# Side chains at a strand edge of a sigma-54 modulation protein

A phenylalanine sits on an exposed strand of the sigma-54 modulation protein from Nonlabens, next to a helix bearing both hydrophobic and acidic residues. This surface was the target for a 70-residue minibinder. Every structure and outcome described here was computed, and none was measured.

Target sequence: MIHFNYVHVPTNKKLEKFTTEKLQVLHEESKIRRIDITYKKMFDIKNRTREVAMIQVSLSNKNVFCEIESLNFKKSVSIAVDTLMNELVEEHNLLSA

Starting binder: SRERMLRQALEQVREAAEEGILLRLKLIRRREDGSATQYIVEAREDEDGEIYVELIEGDYTPEEVEELEQ

In silico complex, binder last:
Amino acid sequence: MIHFNYVHVPTNKKLEKFTTEKLQVLHEESKIRRIDITYKKMFDIKNRTREVAMIQVSLSNKNVFCEIESLNFKKSVSIAVDTLMNELVEEHNLLSA
Amino acid sequence: SRERMLRQALEQVREAAEEGILLRLKLIRRREDGSATQYIVEAREDEDGEIYVELIEGDYTPEEVEELEQ
């Protein structure tokens, strides 16, 4: 179940489609119960525009949250999904510790 | 170990910075007992235009997480 939220950004169905397609790699984890995605536009301390993607993955026994600030939402989403995938794969493959 | 994940995040931020993309990455892992680990990896630009990468790692008890969420 994927939920989209927007902060200071109009809704964008093309962006939602892109994000949903990127998230397919995470669906291999059967424990994922919910994914919440927020697209946020903000300004940094130097007044530069940042397009922020916030992705929360809710598992049966824990939550993993990733926030990426970059110049555009597609890049932010791509990096966020890659980061979450690396985190979830590490949990699945307990090679040490 | 979690050290490998942290190295990968640093590498992503550094590689993006080499392409002129300044990233801020925040990763929070919340556990069943309510405790959490937070990582912040950020590429920043100083006054001279030099780009540097900062890493902040924090562990929080369940009580500390509850205080932050208020």

In the starting model, the binder's first strand paired with the target's Asn63, Phe65, Glu67 and Glu69 through backbone hydrogen bonds. Each variant was made from, and compared with, the best design so far, called the parent sequence.

## Ile21Leu

Predicted binding by the Ile21Leu variant resembled that of the parent sequence. In the loop before the binder's first strand, isoleucine had only grazed the target's Lys75, while leucine rested against both Lys75 and Leu71. Binder Leu27 lost contact with target Cys66, however, and the substitution was not kept.

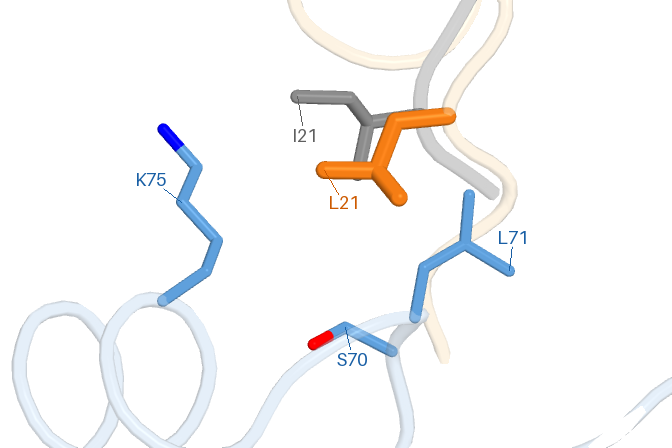
Ile21Leu near target Ser70, Leu71 and Lys75, with the old side chain gray, the new one orange and the target blue. Only one of the repeated predictions is pictured each time, with dashes for its possible hydrogen bonds; the description keeps to bonds found in a majority of the models.

## Ser1Gln

Ser1Gln left predicted affinity essentially unchanged. The binder's terminal serine had brushed the target's Glu90 and Ser96, and glutamine found no lasting partner. Such light contacts apparently contributed little, and serine stayed.

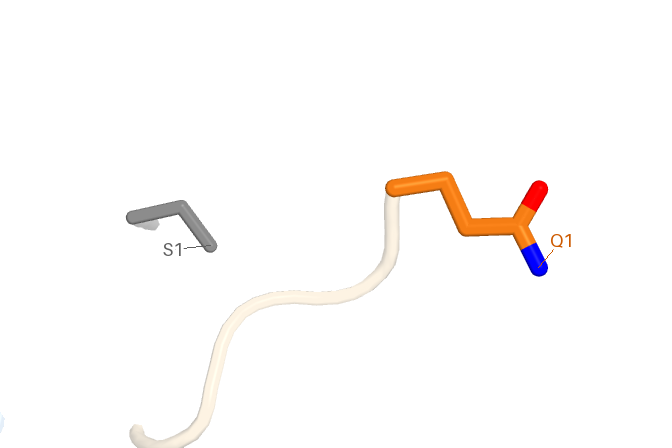
Ser1Gln, with the old binder laid onto the new pose and no target residue close enough to draw.

## Glu45Tyr

Glu45Tyr was predicted to be affinity-lowering and was discarded. Glutamate on the binder's second strand had formed a salt bridge with the target's Arg48, whereas the uncharged tyrosine made no persistent contact. The bridge from binder Arg24 to target Glu69 also disappeared, so weaker charge pairing was a plausible cause.

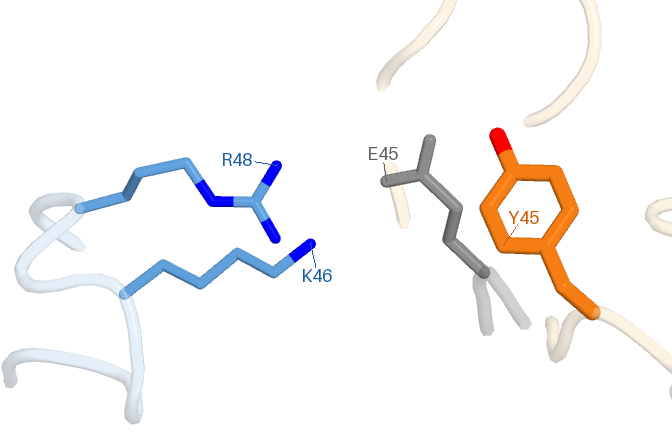
Glu45Tyr beside target Lys46 and Arg48.

## Arg4Tyr, Lys26Tyr and Glu45Asp

The variant combining Arg4Tyr, Lys26Tyr and Glu45Asp was, by prediction, a far weaker binder than the parent sequence. Binder Arg4, in the first helix, and Glu45 had formed salt bridges with target Glu90 and Arg48, respectively, while the Lys26 backbone had paired with target Glu67. The variant could not be placed reliably on the target, and this result alone could not apportion the blame. All three were dropped.

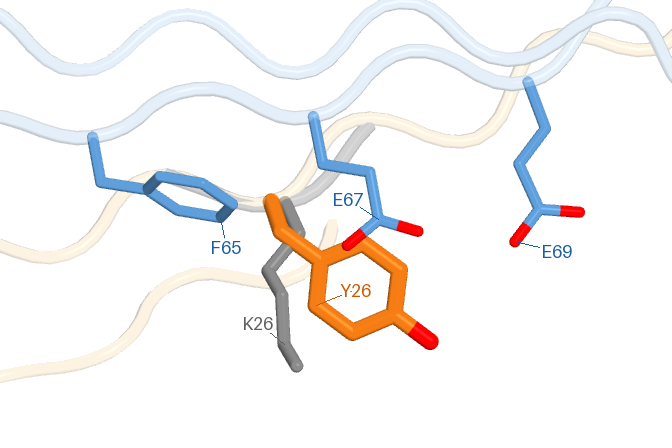
Lys26Tyr near target Phe65, Glu67 and Glu69, with the variant laid onto the earlier design's pose.

## Asp59Asn

Asp59Asn made computed binding no different and was not kept. Neither residue at this position on the binder's third strand engaged the target consistently, so the lost charge probably had no partner to miss.

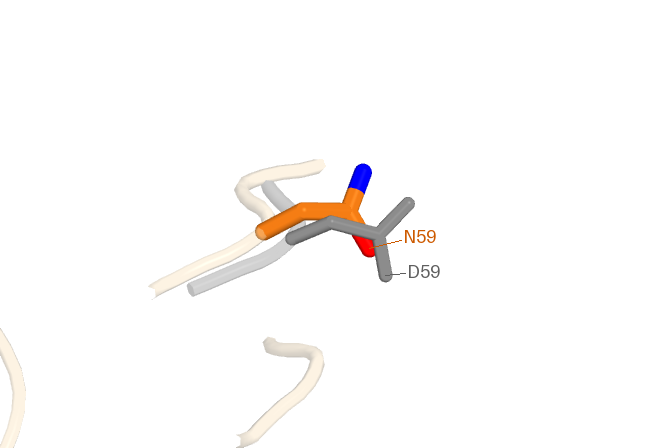
Asp59Asn, with no target residue close enough to draw.

## Lys26Tyr

Predicted binding by the Lys26Tyr variant trailed far behind that of the parent sequence. Lysine had sat within the paired strand, its backbone bonded to the target's Glu67, and tyrosine alone was enough to leave the binding mode uncertain. A bulky, neutral ring may have suited this acidic neighborhood poorly compared with a flexible, positive chain. Lysine was retained.

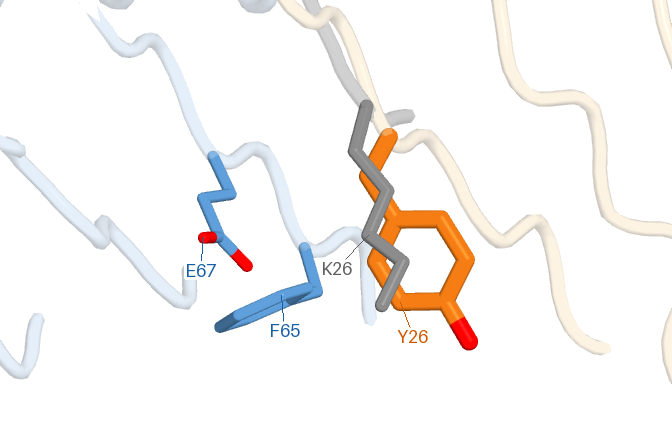
Lys26Tyr beside target Phe65 and Glu67.

## Leu27Met

Leu27Met raised predicted affinity. Leucine, on the binder's first strand, had touched the target's Cys66 and Thr83. Methionine kept both and reached Val64, Leu84 and Glu87, suggesting that its longer, flexible chain fitted the groove between the target's strand and helix. Binder Met5 and Tyr39 also gained contacts with target Glu87. This variant became the parent sequence.

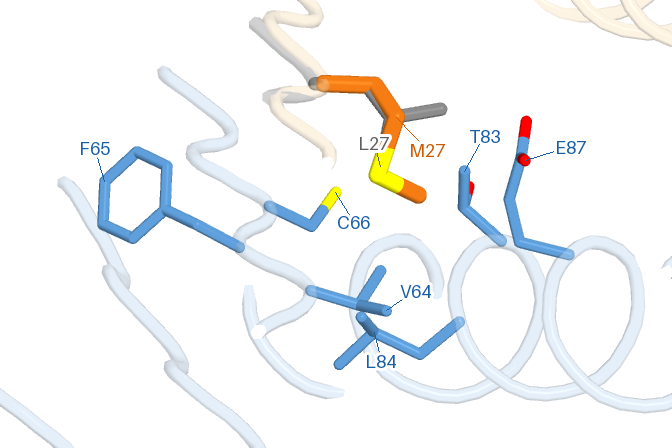
Leu27Met among target Val64, Cys66, Thr83, Leu84 and Glu87.

## Arg30Tyr

Arg30Tyr was computed to be affinity-enhancing. Near the end of the binder's first strand, arginine had held the target's Asn63 through the backbone alone. Tyrosine preserved that bond and added side-chain packing, perhaps because a flat ring lies well against an amide. The bridge from binder Glu45 to target Arg48, which had lapsed, also returned. Tyr30 was carried forward with Met27.

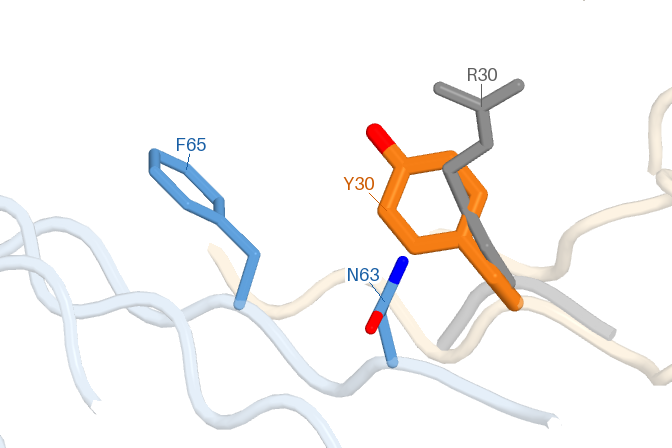
Arg30Tyr beside target Asn63 and Phe65.

## Glu32Lys

The Glu32Lys variant was predicted to be neither stronger nor weaker than the parent sequence. Glutamate, in the loop after the binder's first strand, had both touched and hydrogen-bonded to the target's Asn61, and lysine kept only the packing. Neither the bond nor the charge seemed important, and glutamate stayed.

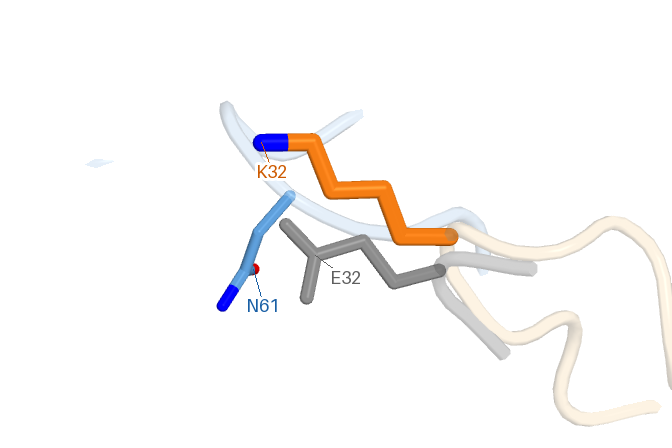
Glu32Lys beside target Asn61.

## Lys26Arg

Lys26Arg made no appreciable difference to modelled binding. Arginine maintained lysine's backbone pairing with the target's Glu67 and added a salt bridge to it. Exposed ion pairs often gain little because both partners must give up water, which may have applied here. The parent sequence stood.

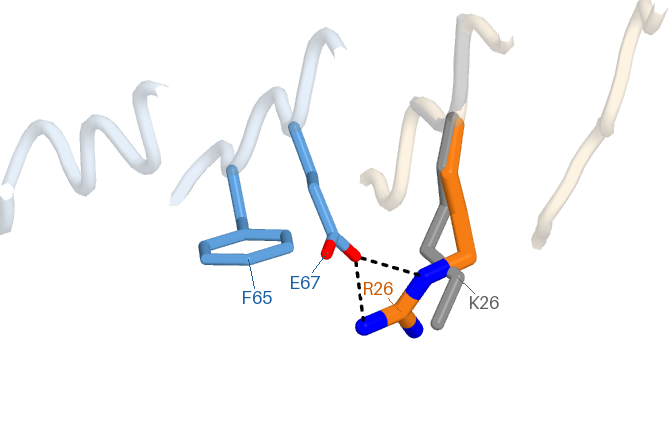
Lys26Arg beside target Phe65 and Glu67.

## Ile21Pro

Predicted binding by the Ile21Pro variant fell far below that of the parent sequence. Proline settled against the target's Leu71, where isoleucine had merely skimmed Lys75. Despite some new hydrogen bonds, binder Leu22 lost its backbone bond to target Arg50, and binder Arg24 its bridge to target Glu67. Since leucine had been tolerated, proline's constrained backbone may have distorted the approach to the strand. It was not kept.

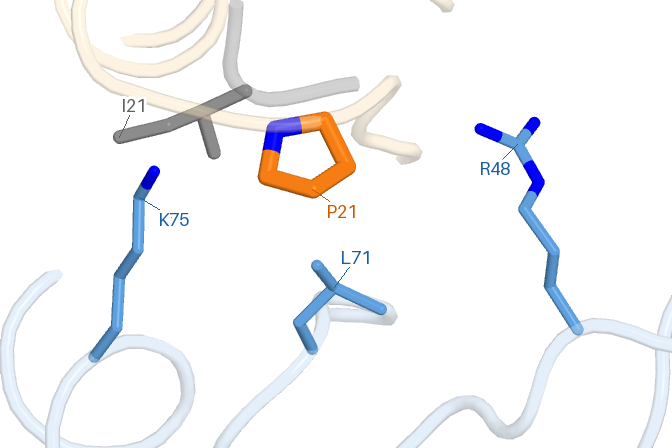
Ile21Pro near target Arg48, Leu71 and Lys75.

## Ile21Pro, Tyr30Phe and Glu32Ala

Together, Ile21Pro, Tyr30Phe and Glu32Ala sharply lowered predicted affinity. Phenylalanine reproduced tyrosine's contacts with the target's Asn63, alanine still touched target Asn61 without a hydrogen bond, and proline only brushed target Leu71. Ile21Pro had caused a large drop alone and was the likeliest cause, leaving the other two effects unresolved. None was adopted.

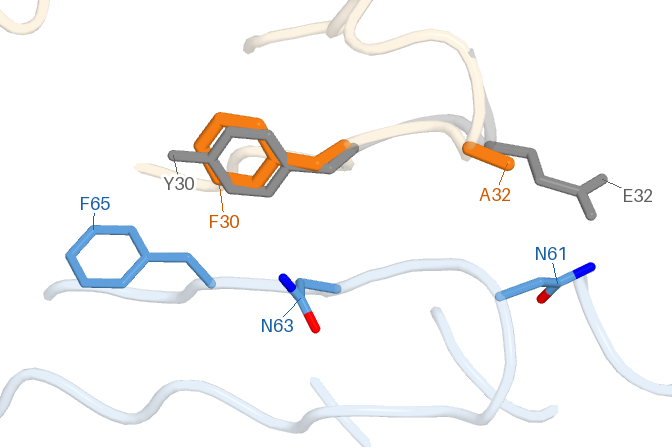
Tyr30Phe and Glu32Ala near target Asn61, Asn63 and Phe65.

## Leu22Pro, Lys26Arg and Met27Ile

The combination of Leu22Pro, Lys26Arg and Met27Ile was predicted to be affinity-enhancing. In the binder's loop, Pro22 exchanged leucine's backbone bond to the target's Arg50 for packing against Arg50 and Leu71. Arg26 lay along target Glu67 and formed a salt bridge, while Ile27 kept only target Thr83 from methionine's broad set of neighbors. Binder Ser1 gained backbone bonds to target Asn86, Glu87 and Val89.

Proline might have stiffened the loop in a useful shape, and β-branched isoleucine generally favors strands. Neither was tested alone, however, and Lys26Arg had been neutral by itself, so the credit belonged to the set. All three entered the parent sequence.

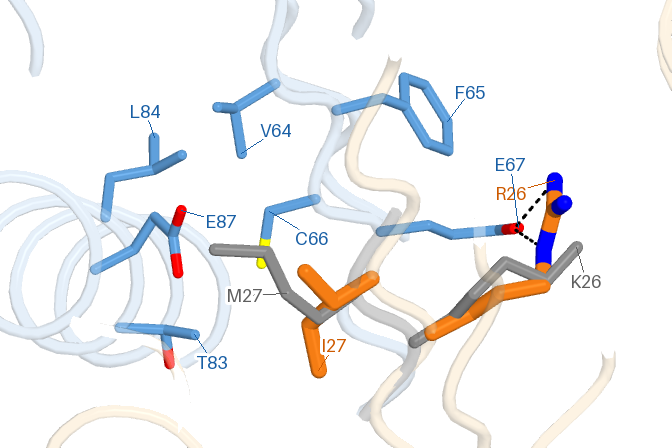
Met27Ile and Lys26Arg near target Phe65, Cys66, Glu67 and Thr83.

## Ile21Pro beside Pro22

Built from this new parent sequence, the Ile21Pro variant was computed to be much the weaker binder. Both isoleucine and proline contacted the target's Leu71, but binder Ser1 lost its backbone bonds to target Asn86, Glu87 and Val89. With local packing preserved, backbone strain again seemed more likely than a side-chain defect. Isoleucine stayed.

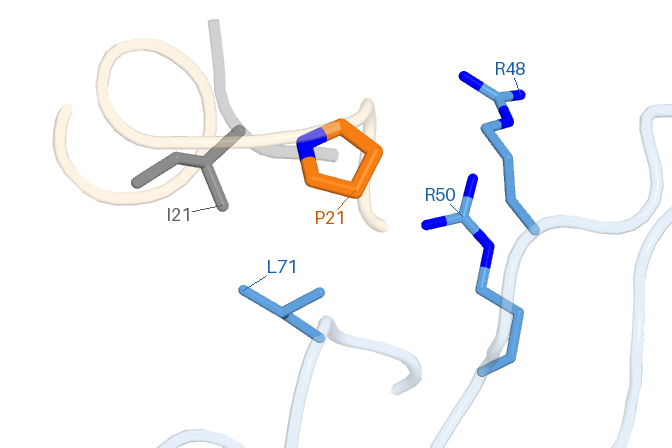
Ile21Pro near target Arg48, Arg50 and Leu71.

## Gln12Gly

Gln12Gly made predicted binding much weaker and was discarded. Glutamine, in the binder's first helix, had only lightly touched the target's Ile79 and Asp82, and glycine still grazed Ile79. That small change hardly explained the result. Glycine tends to destabilize helices, and the loss of binder Met5's contact with target Asn86 was consistent with a disturbed helix.

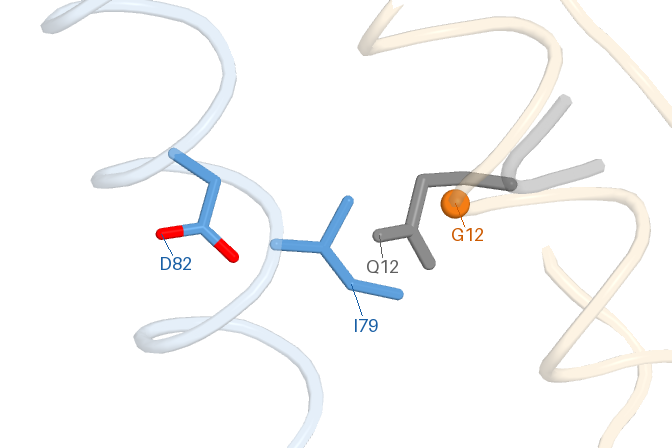
Gln12Gly near target Ile79 and Asp82.

## Glu32Ala

Predicted binding by the Glu32Ala variant was similar to that of the parent sequence. Glutamate had rested against the target's Asn61, which the shorter alanine scarcely reached. As with lysine earlier, this loop position appeared permissive, and glutamate remained.

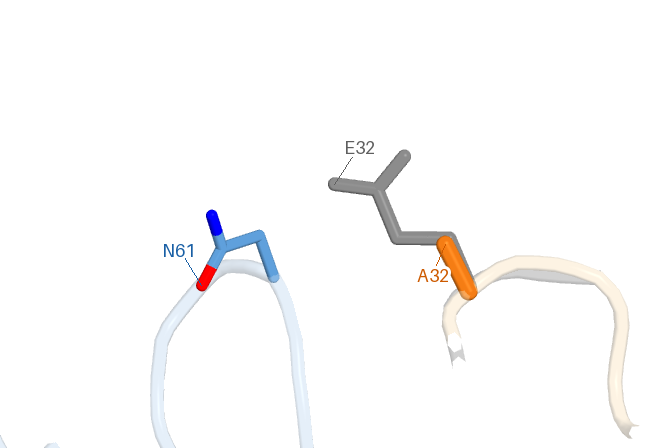
Glu32Ala beside target Asn61.

## Gln8Asn

Gln8Asn kept modelled affinity about the same. From the binder's first helix, glutamine had contacted the target's Asp82 and Asn86 and hydrogen-bonded to Thr83. The shorter asparagine reached only Asn86, suggesting that the other interactions were dispensable. The substitution was not kept.

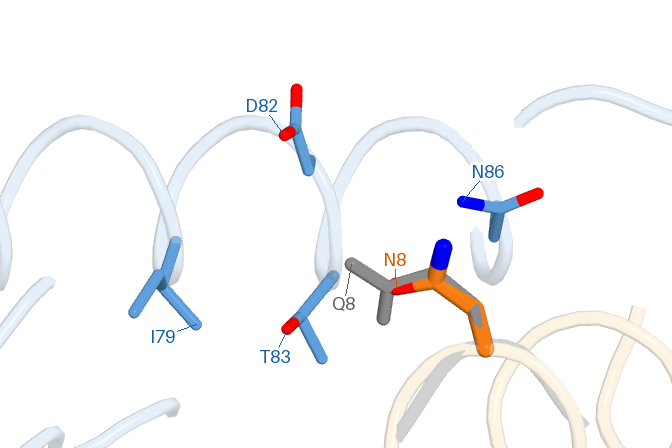
Gln8Asn near target Ile79, Asp82, Thr83 and Asn86.

## The resulting design and the target's preferences

The best design overall carried Leu22Pro, Lys26Arg, Leu27Ile and Arg30Tyr relative to the start. It was predicted to bind far better than the starting binder, with a confidently modelled interface.

Final binder: SRERMLRQALEQVREAAEEGIPLRLRIIRYREDGSATQYIVEAREDEDGEIYVELIEGDYTPEEVEELEQ

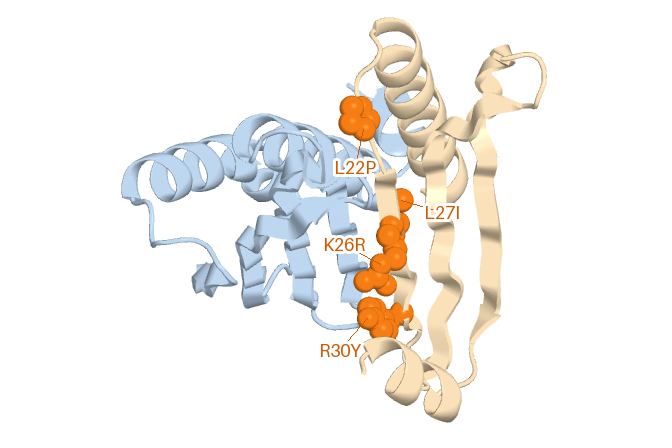
The final complex, with the target pale blue, the binder pale orange and the side chains that differ from the start as orange spheres.

The predictions favored a binder strand whose positions 24, 26, 28 and 30 paired with the target's Glu69, Glu67, Phe65 and Asn63. Their side chains matched those partners: positive at 24 and 26, hydrophobic at 28 and aromatic at 30, although 24 and 28 were never varied. On the strand's other face, hydrophobic binder residues at 23, 25 and 27 covered target Ile68, Ile79 and Thr83, and binder Arg29 paired with target Glu87. Methionine was favored over leucine at 27, while isoleucine and the neighboring loop's Pro22 were supported only in combination with Arg26.

The binder's first helix lay against the target's helix around Thr83 and Asn86, and an aliphatic side chain at binder position 21 suited target Leu71. Binder positions 1, 8, 32 and 59 tolerated the changes tried. The predictions argued strongly against tyrosine at 26, proline at 21 and glycine at 12, and more moderately against replacing the binder's Glu45 with tyrosine.